# Design review: a minibinder against a CheX-like domain protein

The target is a chemotaxis phosphatase CheX-like domain-containing protein from Bacillota.

Target sequence: MAFQHIDSFVEAVYTVFAKMLNPELKEVKAGKPFFNEDPLRSYEIAVLVGVLGDIHGQVICGMTEETARNIISRMLEMPIEEIDEMGKSAICELKNIIIGNASTNLSHVGYKCLITPPLIMMNGQVPSFLEHVDTALAIPIVTPYGEVEINLSLRKDDLAS

Starting binder: MKSFIEFFREILKEAKENGMDSEEFVKLLLEKMGYDLDSEEGKETFEYLMSPEMKEIVEKLLQ

A model of the two together, with the target as the first chain:
């Protein structure tokens, strides 16, 4: 039911990112999808990645600061107490994990895509070159560390010739 | 007033028009995204994007 009337390539990208956030999850249990017109400014922590190749667009993982700390602590196997200067270093470590895992996993399901370095936005602070994002399909996922909303704005057009 | 994909398309167009190879394109991309290529983080991100799997995808985009 949750994915009825959602294109299969959108579901594939969602599943890749959802499993990255909860790697021990045997089955991804998605919350109810909804449309989000402002995913860049809706969250305390937003992580944007571009998806380029067979699928084009962006994915924005939105969460609270507490959820972000818990996920980063799990991924790095070290405690993260605050998202300040030390938290910025931890977010840089997350960048490498996101890039490597997302591209590989999309390739395994048949989509050859470049995953751009993530942009990490805190408390609605958005770089000036990103003033607009298309309305996104937001699909929540509950993880052991908190809820994340995965926002997808994806197309299957030929970006490059 | 750009979305991320429009931002990327402009960089890709510039790379193709100037005949950039994959290394030049990745450097341009990272600089446009605000990375300092002389920093440790910038160097690590660059090395990742030049990994064999990512480089293959970049080369396809530049065709």
């Amino acid at each position: 039911m949750a994915f009825q009337h959602i294109d299969s390539f959108v579901e594939a990208v969602y599943t890749v990112f959802a499993k990255m956030l909860n790697p021990e999850l045997k089955e991804v249990k998605a919350g109810k999808p909804f449309f989000n017109e402002d995913p860049l400014r809706s969250y305390e922590i937003a992580v944007l990645v571009g998806v380029l190749g067979d699928i084009h667009g962006q994915v924005i993982c939105g969460m609270t600061e507490e959820t972000a700390r818990n996920i980063i602590s799990r991924m790095l196997e070290m405690p993260i107490e605050e998202i300040d200067e030390m938290g910025k270093s931890a977010i840089c470590e997350l960048k490498n994990i996101i890039i490597g895992n997302a591209s590989t996993n999309l390739s395994h399901v048949g989509y050859k895509c470049l995953i751009t370095p993530p942009l990490i936005m805190m408390n609605g602070q958005v770089p000036s070159f990103l003033e607009h994002v298309d309305t996104a399909l937001a699909i929540p996922i509950v993880t052991p560390y908190g809820e994340v909303e995965i926002n997808l704005s994806l197309r299957k057009d030929d970006l490059a010739s | 007033m750009k979305s991320f994909i429009e931002f990327f398309r402009e960089i890709l167009k510039e790379a193709k028009e100037n005949g950039m190879d994959s290394e030049e394109f990745v450097k341009l991309l990272l600089e446009k995204m605000g990375y300092d290529l002389d920093s440790e983080e910038g160097k690590e991100t660059f090395e990742y994007l030049m990994s064999p799997e990512m480089k293959e995808i970049v080369e396809k985009l530049l065709q």

All structures and binding outcomes here are computed predictions, with no affinity measurements behind them.

## Round 1: S3T

S3T leaves predicted binding about the same. Serine, in the binder's N-terminal loop, only grazes target L130 and H132, while threonine rests against H132. The added contact brings no clear benefit, and the starting sequence remains the working design.

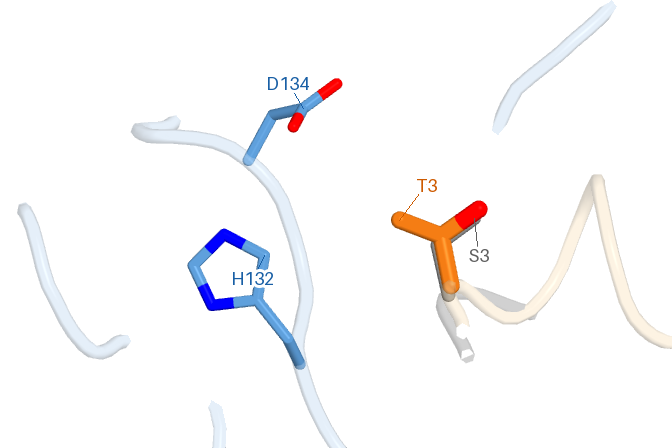
S3T beside target H132 and D134, with the old side chain gray, the new one orange and target residues blue. These views use one predicted model apiece and draw its polar contacts as dashes; a bond that most other predictions lack is treated as absent in the text.

## Round 2: T45Q

T45Q, in helix 3, is predicted to improve binding and is kept. Glutamine preserves threonine's packing against target P117 and adds a hydrogen bond to target N96. Nearby, binder Y48 moves its hydrogen bond from the backbone of target I99 to that of I115. Either the longer reach or the new bonding could account for the gain.

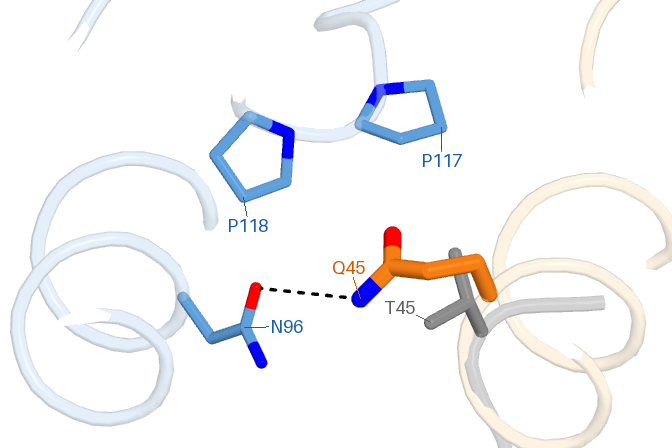
T45Q with target N96, P117 and P118.

## Round 3: Q45L

Q45L makes little predicted difference, so Q45 stays. Leucine still lies against target P117 but cannot hydrogen-bond to N96. This suggests that glutamine's advantage over threonine owes more to length or shape than to that bond.

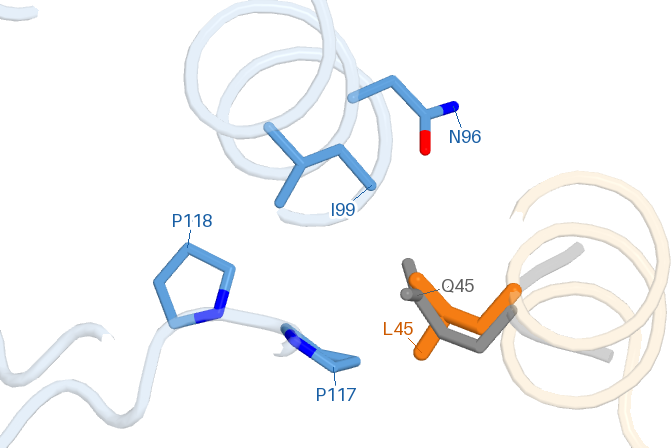
Q45L with target N96, I99, P117 and P118.

## Round 4: V58I

V58I, in helix 4, gives a predicted gain and joins the working design. Valine scarcely reaches target L114, whereas isoleucine, one carbon larger, packs against it. Better coverage of this hydrophobic strand residue probably outweighs the lost contact between binder I57 and target K112.

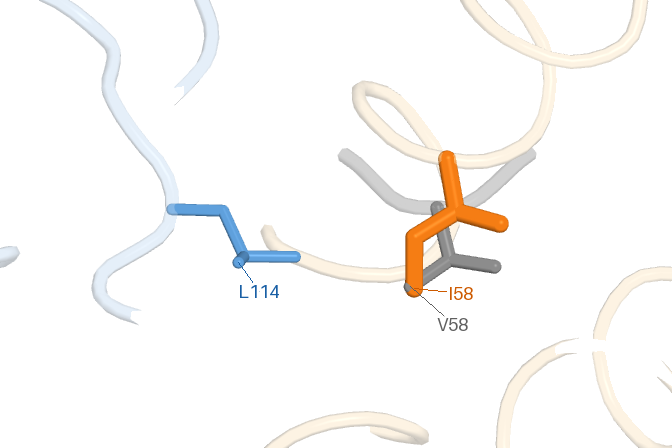
V58I next to target L114.

## Round 5: M1S

Predicted binding is essentially unchanged by M1S, which is set aside. Both residues sit against target H132, so methionine's long side chain seems to add little at the N-terminus.

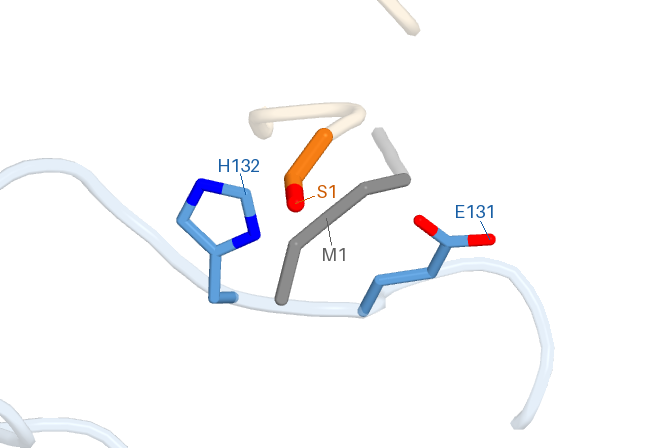
M1S near target E131 and H132, with the old binder overlaid on the new pose.

## Round 6: L30F and K32T

Together, L30F and K32T in helix 2 are predicted to weaken binding, and both are dropped. Position 30 still contacts target P117, and position 32 still only brushes target F129. However, binder Y35 loses its hydrogen bond to the target P118 backbone, and binder Q45 leaves P117. The phenyl ring may crowd its neighbors, although neither mutation is tested alone.

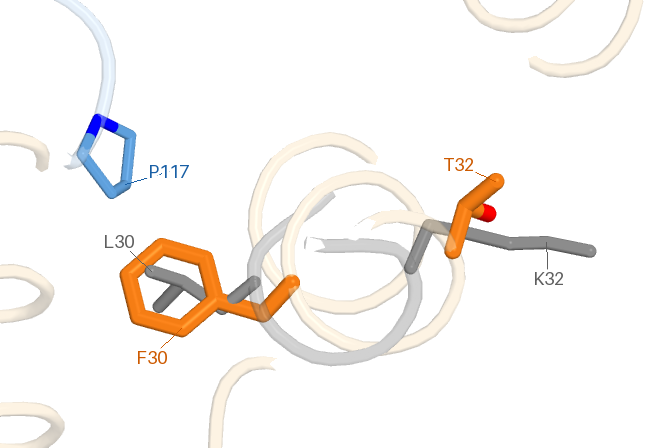
L30F and K32T with target P117.

## Round 7: I5Q and Q45A

Combining I5Q with Q45A produces a predicted loss, so the working design stands. In helix 1, glutamine keeps isoleucine's contact with target G57 and adds H56. Alanine still touches target P117, but binder M33 trades P117 for target F129. Shortening position 45 may give up useful reach, though the polar residue at position 5 could also be responsible.

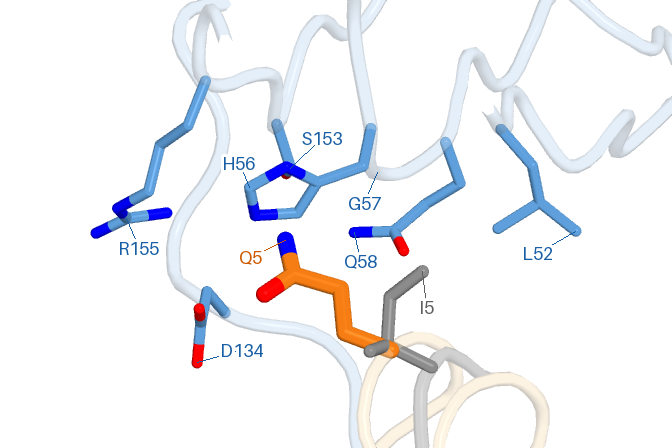
I5Q among target L52, H56, G57 and Q58.

## Round 8: M1S, S3T and M54N

M1S, S3T and M54N are jointly predicted to strengthen binding, and all three carry forward. Packing against target H132 passes from position 1 to position 3. In helix 4, asparagine retains methionine's contact with target L114 but stops packing against S103, while binder I57 regains target K112. The first two mutations were neutral alone, which points to M54N without excluding a combined effect. A small polar residue may suit the surroundings of target S103.

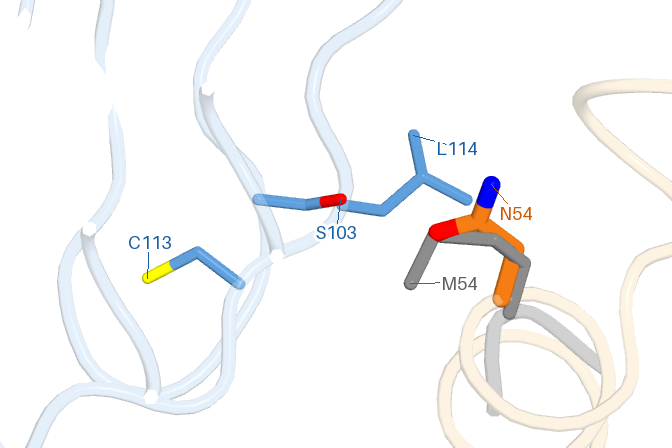
M54N with target S103, C113 and L114.

## Round 9: K2R

K2R is neutral in the prediction and is not adopted. Arginine adds packing against target E131, but both residues form the same backbone-to-backbone hydrogen bonds with E131 and H132. Such pairing generally depends little on the side chain.

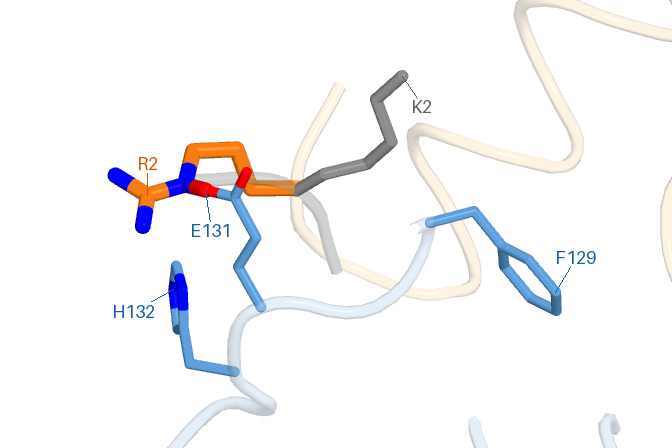
K2R beside target F129, E131 and H132.

## Round 10: I5S and L61K

The pair I5S and L61K is predicted to impair binding and is discarded. Serine gives up isoleucine's packing against target H56, G57 and L159, and binder F8 and R9 also lose L159. In helix 4, lysine replaces a marginal leucine contact with a salt bridge to target D157. That charge pair apparently cannot offset the losses along helix 1.

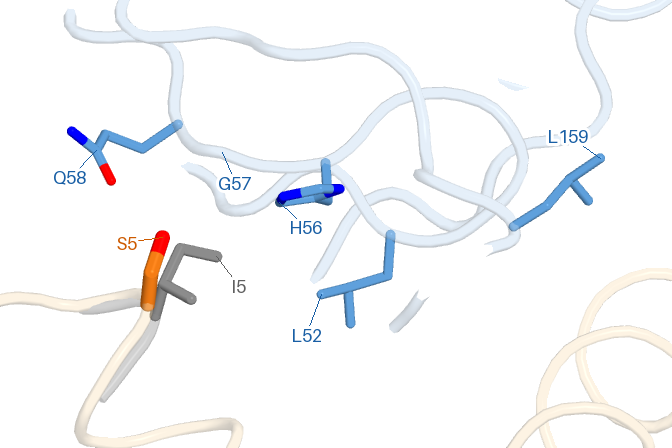
I5S with target L52, H56, G57, Q58 and L159.

## Round 11: F4L and E6D

F4L with E6D yields a predicted gain, and both helix 1 mutations are retained. Leucine keeps phenylalanine's contacts with target L48 and L130, adds Q58, and releases G50 and T116, which binder F8 takes up. Position 6 has no stable target contact before or after. A closer fit of the smaller leucine against the target's strands is plausible, but its effect is not isolated.

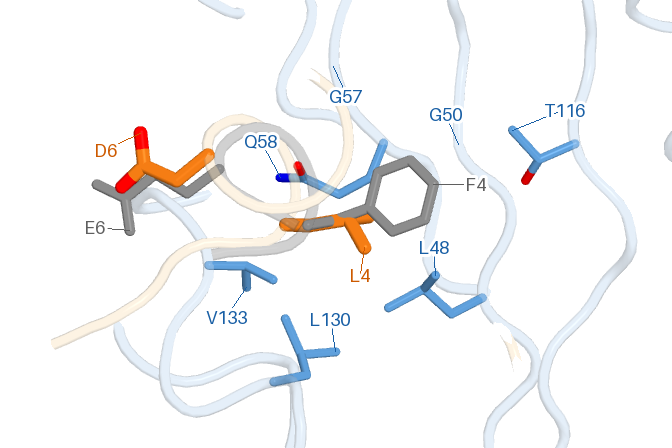
F4L and E6D with target L48, G50, Q58, T116 and L130.

## Round 12: I5A and Y48R

With I5A and Y48R, binding is predicted to improve, and both enter the working design. Alanine loses isoleucine's packing against target H56 and G57. In helix 3, tyrosine hydrogen-bonds to the backbone of target I115, whereas arginine bonds to the backbones of both I115 and T116 and lies against target I99. Its flexible chain and multiple donors seem well suited to these carbonyls, although this round cannot divide the credit.

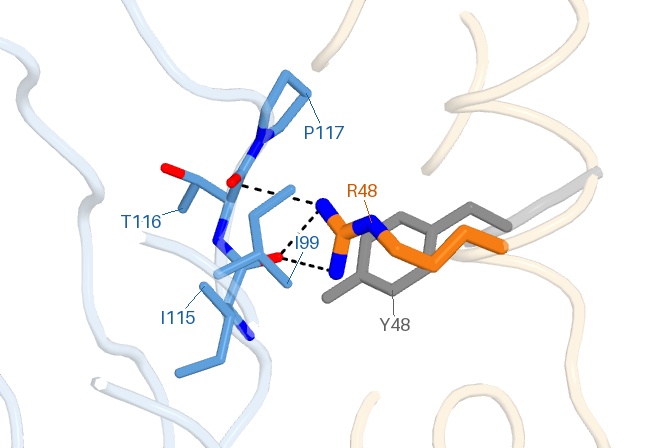
Y48R with target I99, I115, T116 and P117.

## Round 13: R48Y

The reversal R48Y brings a predicted loss, so R48 stays. Tyrosine holds the target I115 backbone but loses the T116 hydrogen bond and the I99 packing, and binder L29 leaves target P117. Because A5 is unchanged, this comparison isolates a benefit from arginine.

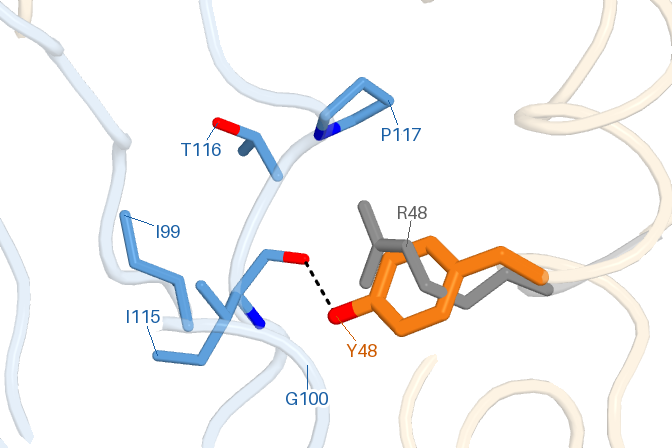
R48Y with target I99, G100, I115, T116 and P117.

## Round 14: E41D

E41D, in helix 3, has no appreciable predicted effect, and E41 remains. The shorter aspartate keeps the salt bridge to target K95 but no longer packs against C92, suggesting that this packing contributes little.

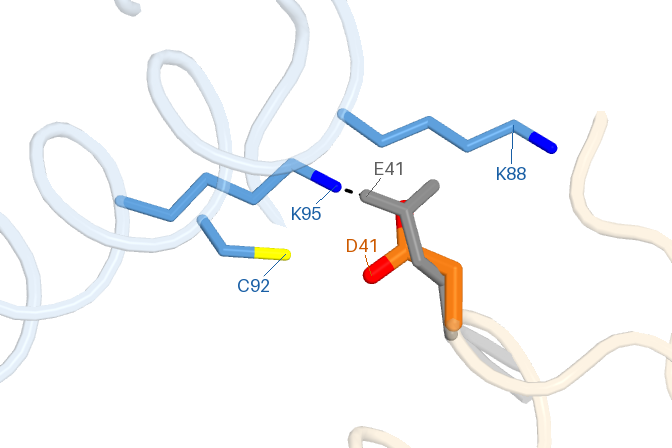
E41D near target K88, C92 and K95.

## Round 15: L12Y, M33L and L61M

L12Y, M33L and L61M together leave predicted binding level, and none is kept. In helix 1, tyrosine loosens the contact with target L159. In helix 2, leucine holds target P117 and L119 while exchanging T116 for F129. In helix 4, methionine firms up faint contacts with target L52 and G53. These changes may cancel, or each may matter little.

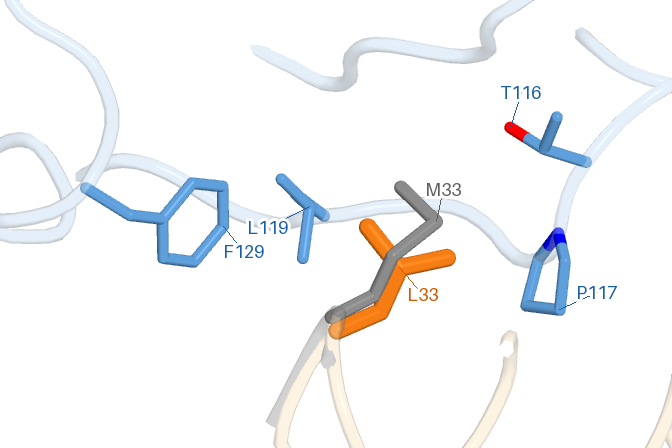
M33L with target T116, P117, L119 and F129.

## Round 16: K32R

The prediction hardly moves with K32R, so the working design keeps lysine. Both side chains only skim target F129 from helix 2. Binder Q45 recovers its hydrogen bond to target N96, which again appears to count for little.

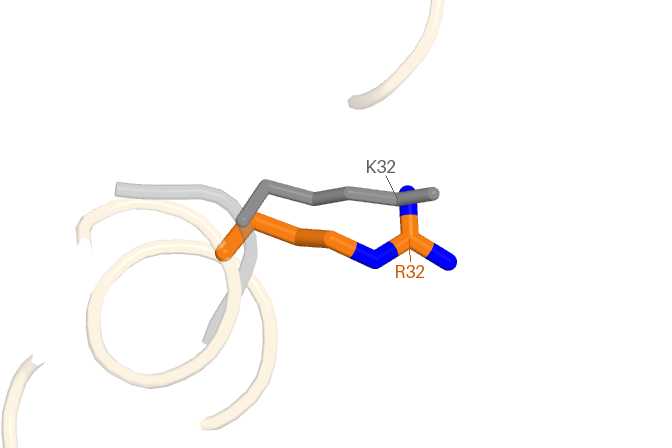
K32R, with no target residue near enough to draw.

## Round 17: F8V

F8V, in helix 1, is predicted to strengthen binding and is adopted. Valine keeps the contact with target L52 but vacates G50 and T116. Binder L4 now reaches target V49 and G50, and binder T3 takes over target Q58, while binder K2 loses its backbone pairing with target E131 and H132. Removing the ring probably lets the helix settle more favorably against the strands.

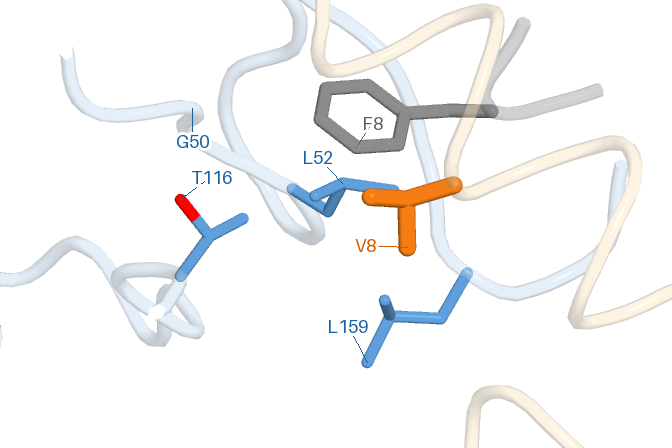
F8V with target G50, L52, T116 and L159.

## Round 18: S1P and A5I

S1P plus A5I is predicted to impair binding, and neither is kept. Proline contacts target H132 more closely than serine, and binder K2 recovers its backbone pairing. Isoleucine keeps alanine's contacts with target L52 and G57 but swaps H56 for G50. Meanwhile, binder T3, L4 and D6 lose target Q58, G50 and H56, respectively. Bulk at position 5 may unseat the helix, though proline could share the responsibility.

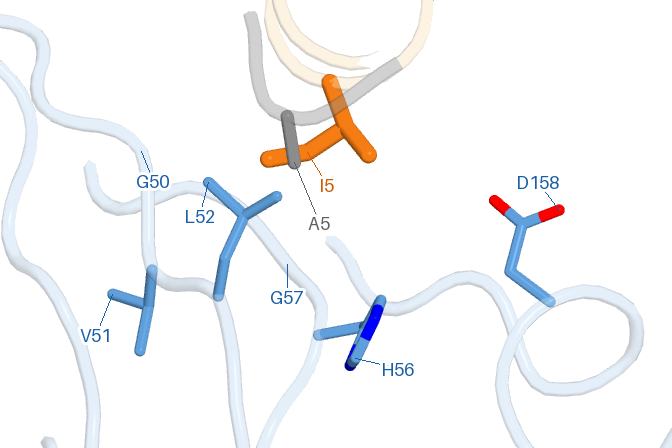
A5I among target G50, L52, H56 and G57.

## Final design

The best design is the working design from round 17, with a large predicted gain over the start and a confidently modelled interface. It carries M1S, S3T, F4L, I5A, E6D, F8V, T45Q, Y48R, M54N and V58I.

Final binder: SKTLADFVREILKEAKENGMDSEEFVKLLLEKMGYDLDSEEGKEQFERLMSPENKEIIEKLLQ

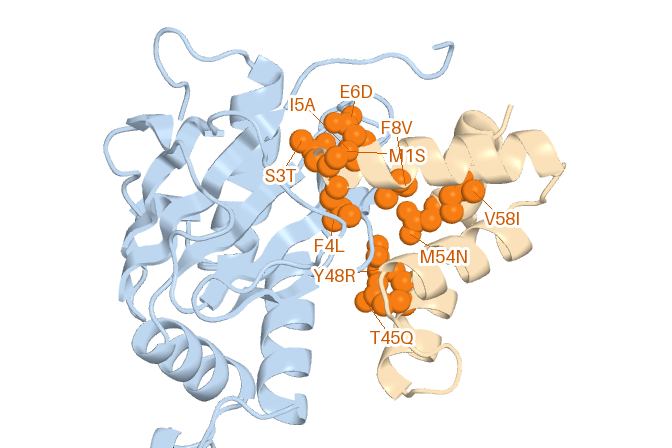
The final complex, with the target pale blue, the binder pale orange and side chains that differ from the start as orange spheres.

## What this target wants

The predictions favor a largely hydrophobic collar around target P117, formed by binder L29, L30, M33, Y35, Q45 and L49. Position 45 does better with glutamine or leucine than with threonine. Position 48 prefers arginine to tyrosine, apparently for its hydrogen bonds to the target's I115 and T116 backbone.

Against the target strand from L48 to L52, they favor compact aliphatic side chains: binder L4, A5 and V8, of which only V8 is tested alone. At target L114, they favor isoleucine over valine at binder position 58, supported by binder I57 and L61.

Polar contacts complete the modelled interface, although their individual worth is unresolved. Binder E41 pairs with target K95, and aspartate serves about as well. Binder D6 and R9 meet target H56, with R9 also reaching D157, while binder E53 and N54 bond to the target's helix at S103, T104 and S107.

The predictions argue against phenylalanine at binder position 8 and, less certainly, at 4 and 30. Polar residues at position 5, or isoleucine there once V8 is present, also merit caution, though that evidence comes from paired mutations. Single substitutions tried at positions 1, 2, 3 and 32 offer no clear predicted gain.